Mutating a helical minibinder against a Pseudonocardiaceae methyltransferase

The target, a SAM-dependent methyltransferase from Pseudonocardiaceae (possibly just one domain): MSQQTNWVPTSVDLEKPSAARAYDYLLGGNHNFAVDREFVDKLLLVQPEVKRFALMNRAFMRRAVLFMIERGIRQFLDLGSGIPTVGNVHEIAQAVDPASRVVYVDNEHVAVAHSQLILENNENAAMVHADITKPGLVLNDQVTGRLLDLTEPVGILAITIGHYILDEHDPAGVFAAYRDAVPSGSYLTLTHLTDDFAEQSVLTEAMKSSQNQVVARTKAQVLGLVGEYELVEPGLVTTSQWRPERADEAHPESEDGLYAGVARKG

The starting binder, an 86-residue miniprotein: GGGDRDRERERLERRLRALRAKNRQLVKRFVEVAYEDARLSAGEDSDDEEVERRRERYMEELDRLADELHDVKRQIMEVKRRLREL

A model of the two together, with the target as the first chain:
Amino acid sequence: MSQQTNWVPTSVDLEKPSAARAYDYLLGGNHNFAVDREFVDKLLLVQPEVKRFALMNRAFMRRAVLFMIERGIRQFLDLGSGIPTVGNVHEIAQAVDPASRVVYVDNEHVAVAHSQLILENNENAAMVHADITKPGLVLNDQVTGRLLDLTEPVGILAITIGHYILDEHDPAGVFAAYRDAVPSGSYLTLTHLTDDFAEQSVLTEAMKSSQNQVVARTKAQVLGLVGEYELVEPGLVTTSQWRPERADEAHPESEDGLYAGVARKG
Amino acid sequence: GGGDRDRERERLERRLRALRAKNRQLVKRFVEVAYEDARLSAGEDSDDEEVERRRERYMEELDRLADELHDVKRQIMEVKRRLREL
């Protein structure tokens, strides 16, 4: 029989797809199950652009992390970090400065377990198993206190996570709590699903039957999550249009489903 | 004039609402069928003739729904484009 056995934590639900495992599959990862892959394959029949959204989102994250590093940020809080792939925040930051600190936060069991394994020998990066909609549990965690100095500027990442915070959970209040916990000179980097350019109804309806519901938001609504942060030029745009490394990497807004922005706390 | 633009806007907005209602219906059916097929695909009796026939019927329906969804999406985008030009 095959020697390759996927590790499965005892609390993983194998009968319903999860957002983290579906996203892993879209990015070409190996930490997903048949239920996730079947779900995504059928989603791609009607909305193939979701794969492109995922790839452009990952590329934006890299550019945004490098931007924050260039501005002197050496500690990061990655909210809803997901299952580790290539180009993780700690890999980008620690390649520039090995003393850079990263706290990953997720409550999806596979994401937590895999991150803990990958990070077990990294003194400067660790995973917090917590619900990001409860900022006190994140900010007061022993790992957070050990790795981050919240009196010095922090790079907060909220990459493809705000659209999982439904309106009844007060997403603006959640983002404000993280903003209020960090000093001026800190940054928020976010991406968020939108249907301003393309219909997202297949994705949003399909996710109602998964472990994670998702909501698309308008630009005005996403600006509400940015709140009191000051957007870095070019402001809130689509992922490929945010400071591309080469002009040919930018695509028309009509080809994207995610807003992206980097914002500074003044 | 302005009255003509207002009437055209109203017509396009009614069209958009109808298209969105059709889209919601199609999406809901697509997701329902996709989940039913995924459950059969994950089962251990995958070589059962009846299971294979049911999966075949589901995939045929998914293909039809995908074609209808692509068409509705195209129409929504065109109506939205015309609304922006008013």

The site combines two parts of the target. One is a helical stretch with hydrophobic V35, F39, L45 and V46 alongside charged E38 and K42. The other runs from D195 to S210, through a loop and a helix, and the loop residue P17 also contributes. Nothing here is measured: all structures and outcomes are computed predictions. The starting binder has no reliable docked position, and each step mutates the current lead, the best design so far.

Step 1 is F30L, in the binder's first helix, where the phenylalanine has no dependable contacts yet. The change seems to hurt predicted binding. The leucine version does not settle on the target either, so there are no contacts to explain the difference. F30 stays.

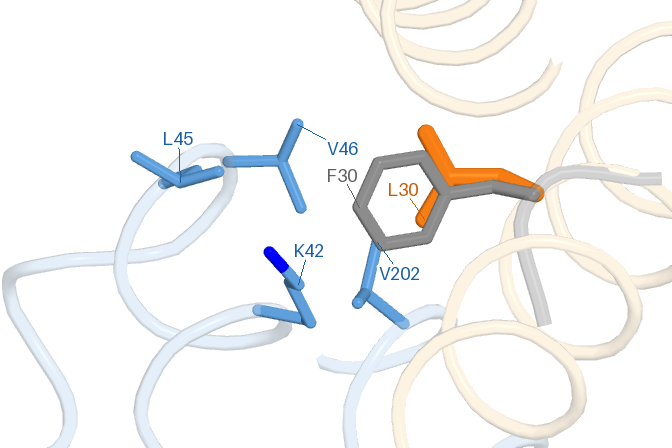
F30L near target K42, L45, V46 and V202, with the old side chain in gray, the new one in orange and target residues in blue. Only one of the repeated predictions is pictured each time, with dashes for its possible hydrogen bonds; the text counts only contacts that most of the models share.

Step 2 pairs A38V in the first helix with H70I in the second, neither position having an established contact. Predicted binding improves greatly, and this becomes the current lead. The binder now docks convincingly, with its V38 against target E38 and K42 and its I70 grazing target L45 and V46. Added hydrophobic surface probably helps seat the helices, though this step cannot divide the credit between the mutations.

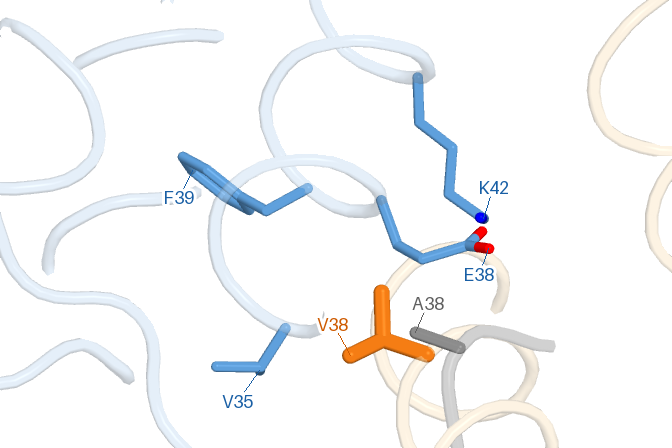
A38V with target V35, E38, F39 and K42.

Step 3 is D37Y. The binder's aspartate lies against target K42 and forms a salt bridge with it, despite the like charge of target E38 nearby. The modelled interface is likely much worse than the current lead's. No reliable pose remains. Tyrosine removes the charge and adds bulk, so the salt bridge may well be worth more than the repulsion costs.

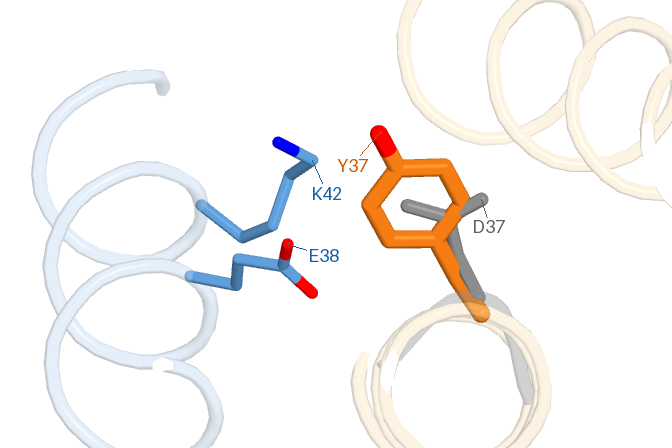
D37Y with target E38 and K42.

Step 4 tries V31E, at a first-helix valine that rests on target E205 and A206. In silico, affinity falls far below the current lead's. The docking becomes uncertain, plausibly because a carboxylate beside E205 is repelled and makes a poor partner for the methyl group of A206.

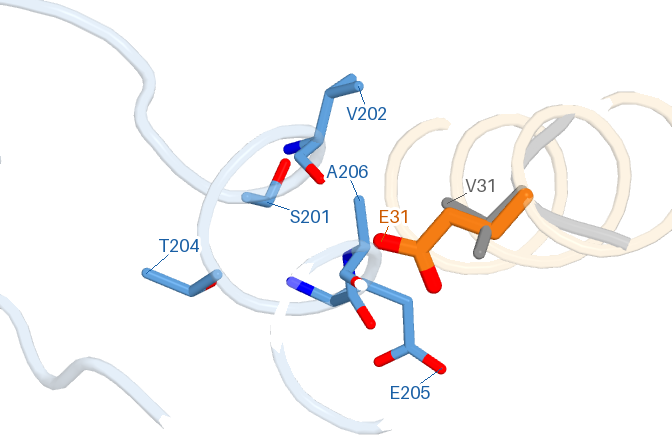
V31E, laid onto the earlier design's pose, with target S201, V202, T204, E205 and A206.

Step 5 combines F30A and D37N. In the docked binder, F30 bridges both parts of the site by touching target K42, V46 and V202, while D37 pairs with K42. With both applied, binding is expected to drop sharply. The variant has no dependable placement. Alanine gives up the ring and asparagine gives up the charge, and either loss could be responsible.

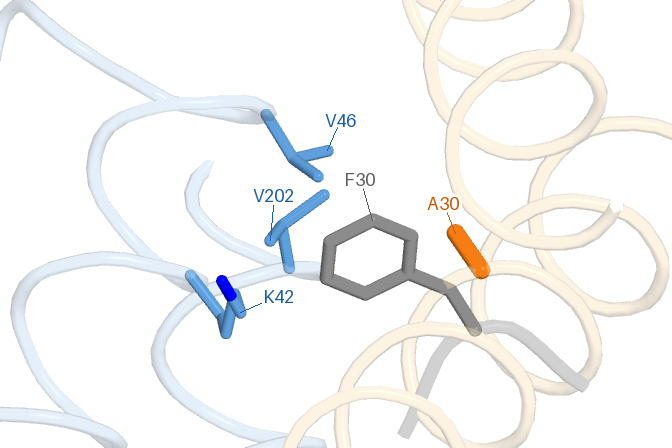
F30A with target K42, V46 and V202.

Step 6 is A66K, in the second helix, where the alanine touches target L45. The variant is predicted to be about as able to bind as the current lead, so it is not adopted. The lysine lies against target L45 and V46, presumably using its hydrocarbon stem. Elsewhere, binder V31 and A34 pick up target F39, while binder F30 loses target V202 and binder Y35 loses its hydrogen bond to the target's A206 backbone. The gains and losses may simply cancel.

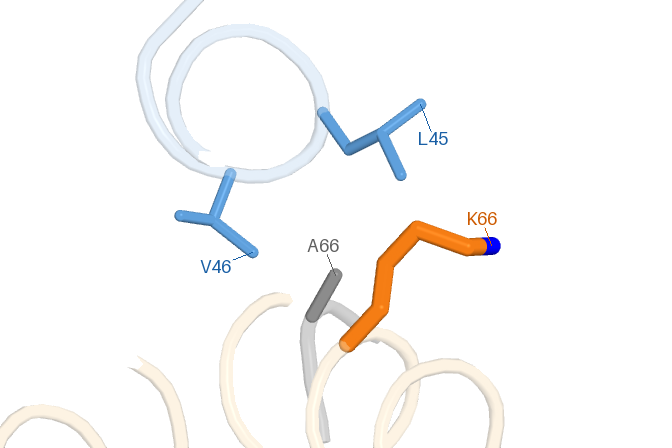
A66K with target L45 and V46.

Step 7 makes D37W and A66F together, replacing the binder's partner for target K42 and its alanine against target L45. The pair seems to hurt predicted binding badly. The model can no longer place the binder with confidence. The lost salt bridge could be enough, and two large rings may also crowd the target helix, but neither mutation is tested alone.

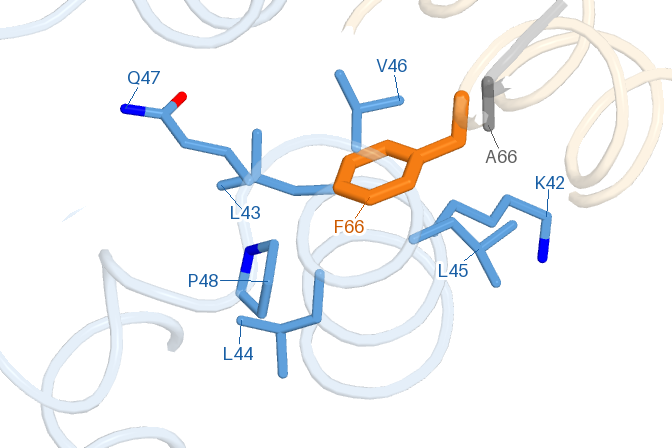
A66F, laid onto the earlier design's pose, with target residues K42 through P48.

Step 8 is I70L, at the binder isoleucine that only brushes target L45 and V46. Predicted binding holds about level, and I70 stays. Leucine does settle against V46, but this spot apparently accepts either shape of aliphatic side chain.

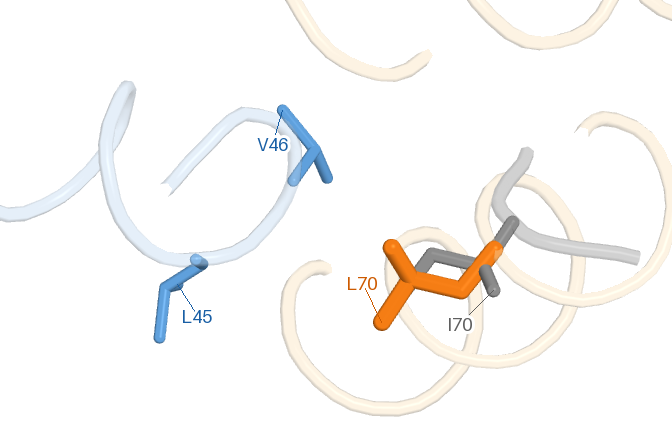
I70L with target L45 and V46.

Step 9 is D63K, at a second-helix aspartate in slight contact with target L45. The modelled interface is likely better than the current lead's, and K63 is carried forward. The lysine makes no consistent contact with the target, so the contacts do not explain the gain. Removing an acid from beside a leucine might help, as might lysine's greater liking for helices.

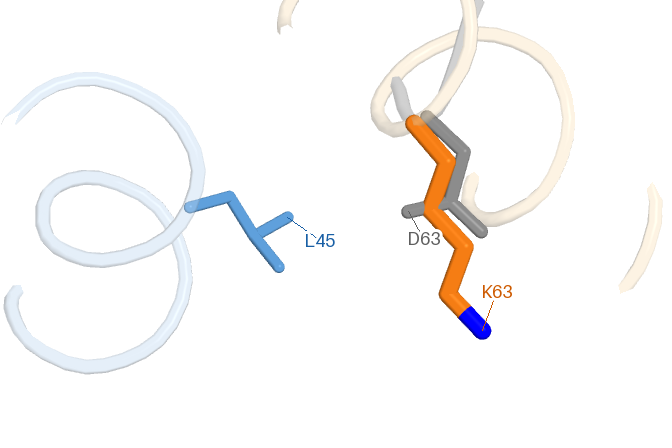
D63K with target L45.

Step 10 is V38A, which returns the binder valine lying on target E38 and K42 to its original alanine. In silico, affinity declines steeply from the current lead's. Alanine hardly reaches those residues. Binder A34 also loses its packing on target K42, and binder Y35 loses target P17 and F39, while new contacts from binder S41, L69 and I70 do not make up for it. This isolates V38 as important, probably because it fills space against the stems of the charged side chains and steadies the first helix.

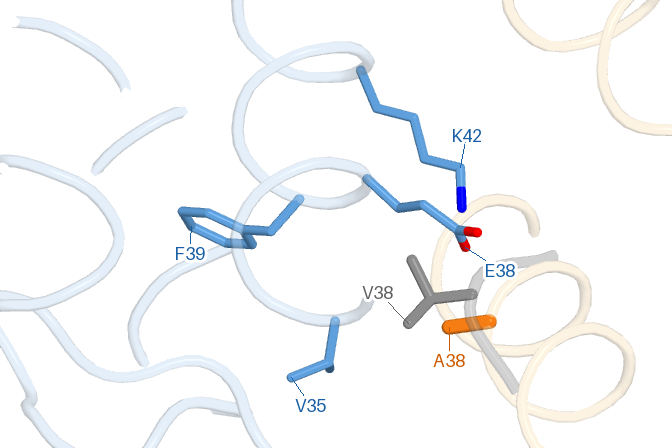
V38A with target V35, E38, F39 and K42.

Step 11 is R55Q. This second-helix arginine forms a salt bridge with target E38, while sitting near the like-charged target K42. With glutamine there, binding is expected to go down a long way. The new residue has no lasting target contact, and binder Y35 slips off target P17. A shorter, neutral side chain evidently cannot replace the charge pair.

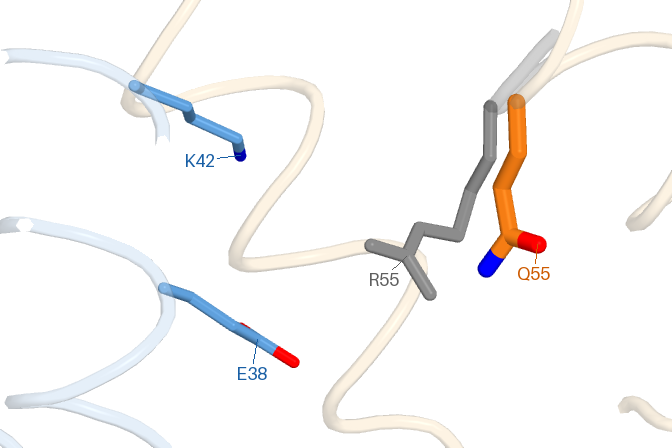
R55Q with target E38 and K42.

Step 12 is A66V, where the current lead's alanine touches target L45 and V46. The variant is predicted to be much less able to bind. Valine touches the same residues, and binder K80 gains a salt bridge to target E199, but binder Y35 loses packing on target A206 and a hydrogen bond to the S210 backbone. Since lysine was tolerated earlier, size alone is an unlikely cause. Valine branches right beside the backbone, which suits a helix poorly and may nudge the binder out of position.

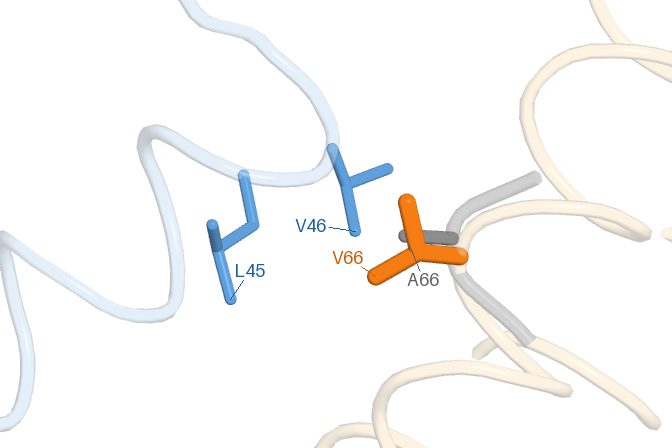
A66V with target L45 and V46.

Step 13 is R55E, reversing the charge of the binder's partner for target E38. The change seems to hurt predicted binding severely. Glutamate finds no stable partner, even with target K42 nearby, and binder Y35 loses packing on target P17, F39 and A206. As with glutamine, the missing salt bridge is the likely cause.

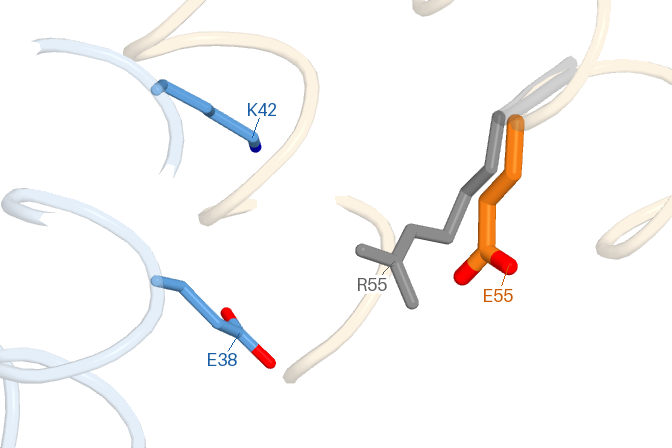
R55E with target E38 and K42.

Step 14 is K73H, at a second-helix lysine that forms a salt bridge with target E49 and rests on target E199. Predicted binding improves, and the mutation is kept. Histidine stays against E199 but gives up the salt bridge, and binder Y35 loses its hydrogen bond to the target's S210 backbone. Meanwhile binder I70 settles onto target V46, and binder M77 onto target F197 and A198. The shorter side chain may let this helix sit closer.

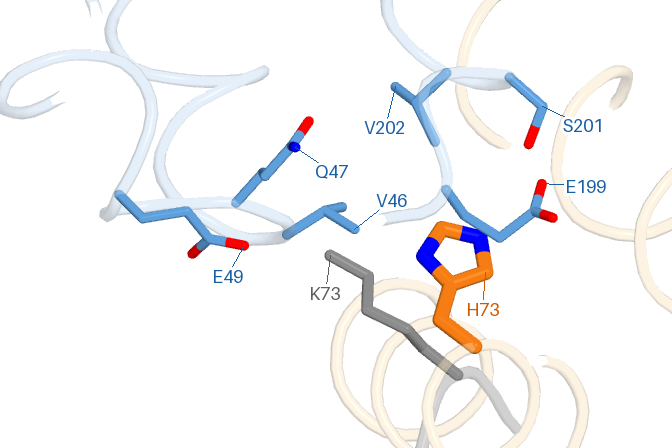
K73H with target V46, Q47, E49, E199, S201 and V202.

The best design overall carries A38V, D63K, H70I and K73H. It docks confidently and is predicted to bind far better than the start: GGGDRDRERERLERRLRALRAKNRQLVKRFVEVAYEDVRLSAGEDSDDEEVERRRERYMEELKRLADELIDVHRQIMEVKRRLREL

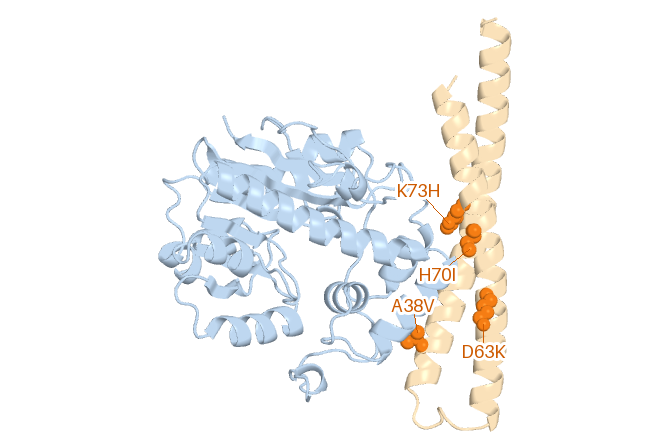
The final complex, with the target in pale blue, the binder in pale orange and side chains that differ from the start as orange spheres.

For this target, the predictions favor hydrophobic packing flanked by matched charges. On the binder's first helix, that means valine at 38 against target E38 and K42, and a nonpolar residue at 31 against target E205 and A206. Binder F30 spans target K42, V46 and V202, while binder Y35 lies among target P17, F39, A206 and S209, though it is never mutated itself. The favored charge pairs are binder D37 with target K42 and binder R55 with target E38.

On the binder's second helix, the predictions favor alanine or flexible lysine at 66, isoleucine or leucine at 70, lysine over aspartate at 63, and histidine over lysine at 73. They argue against an acid at 31, alanine at 38, valine at 66, and giving up the charge at 37 or 55.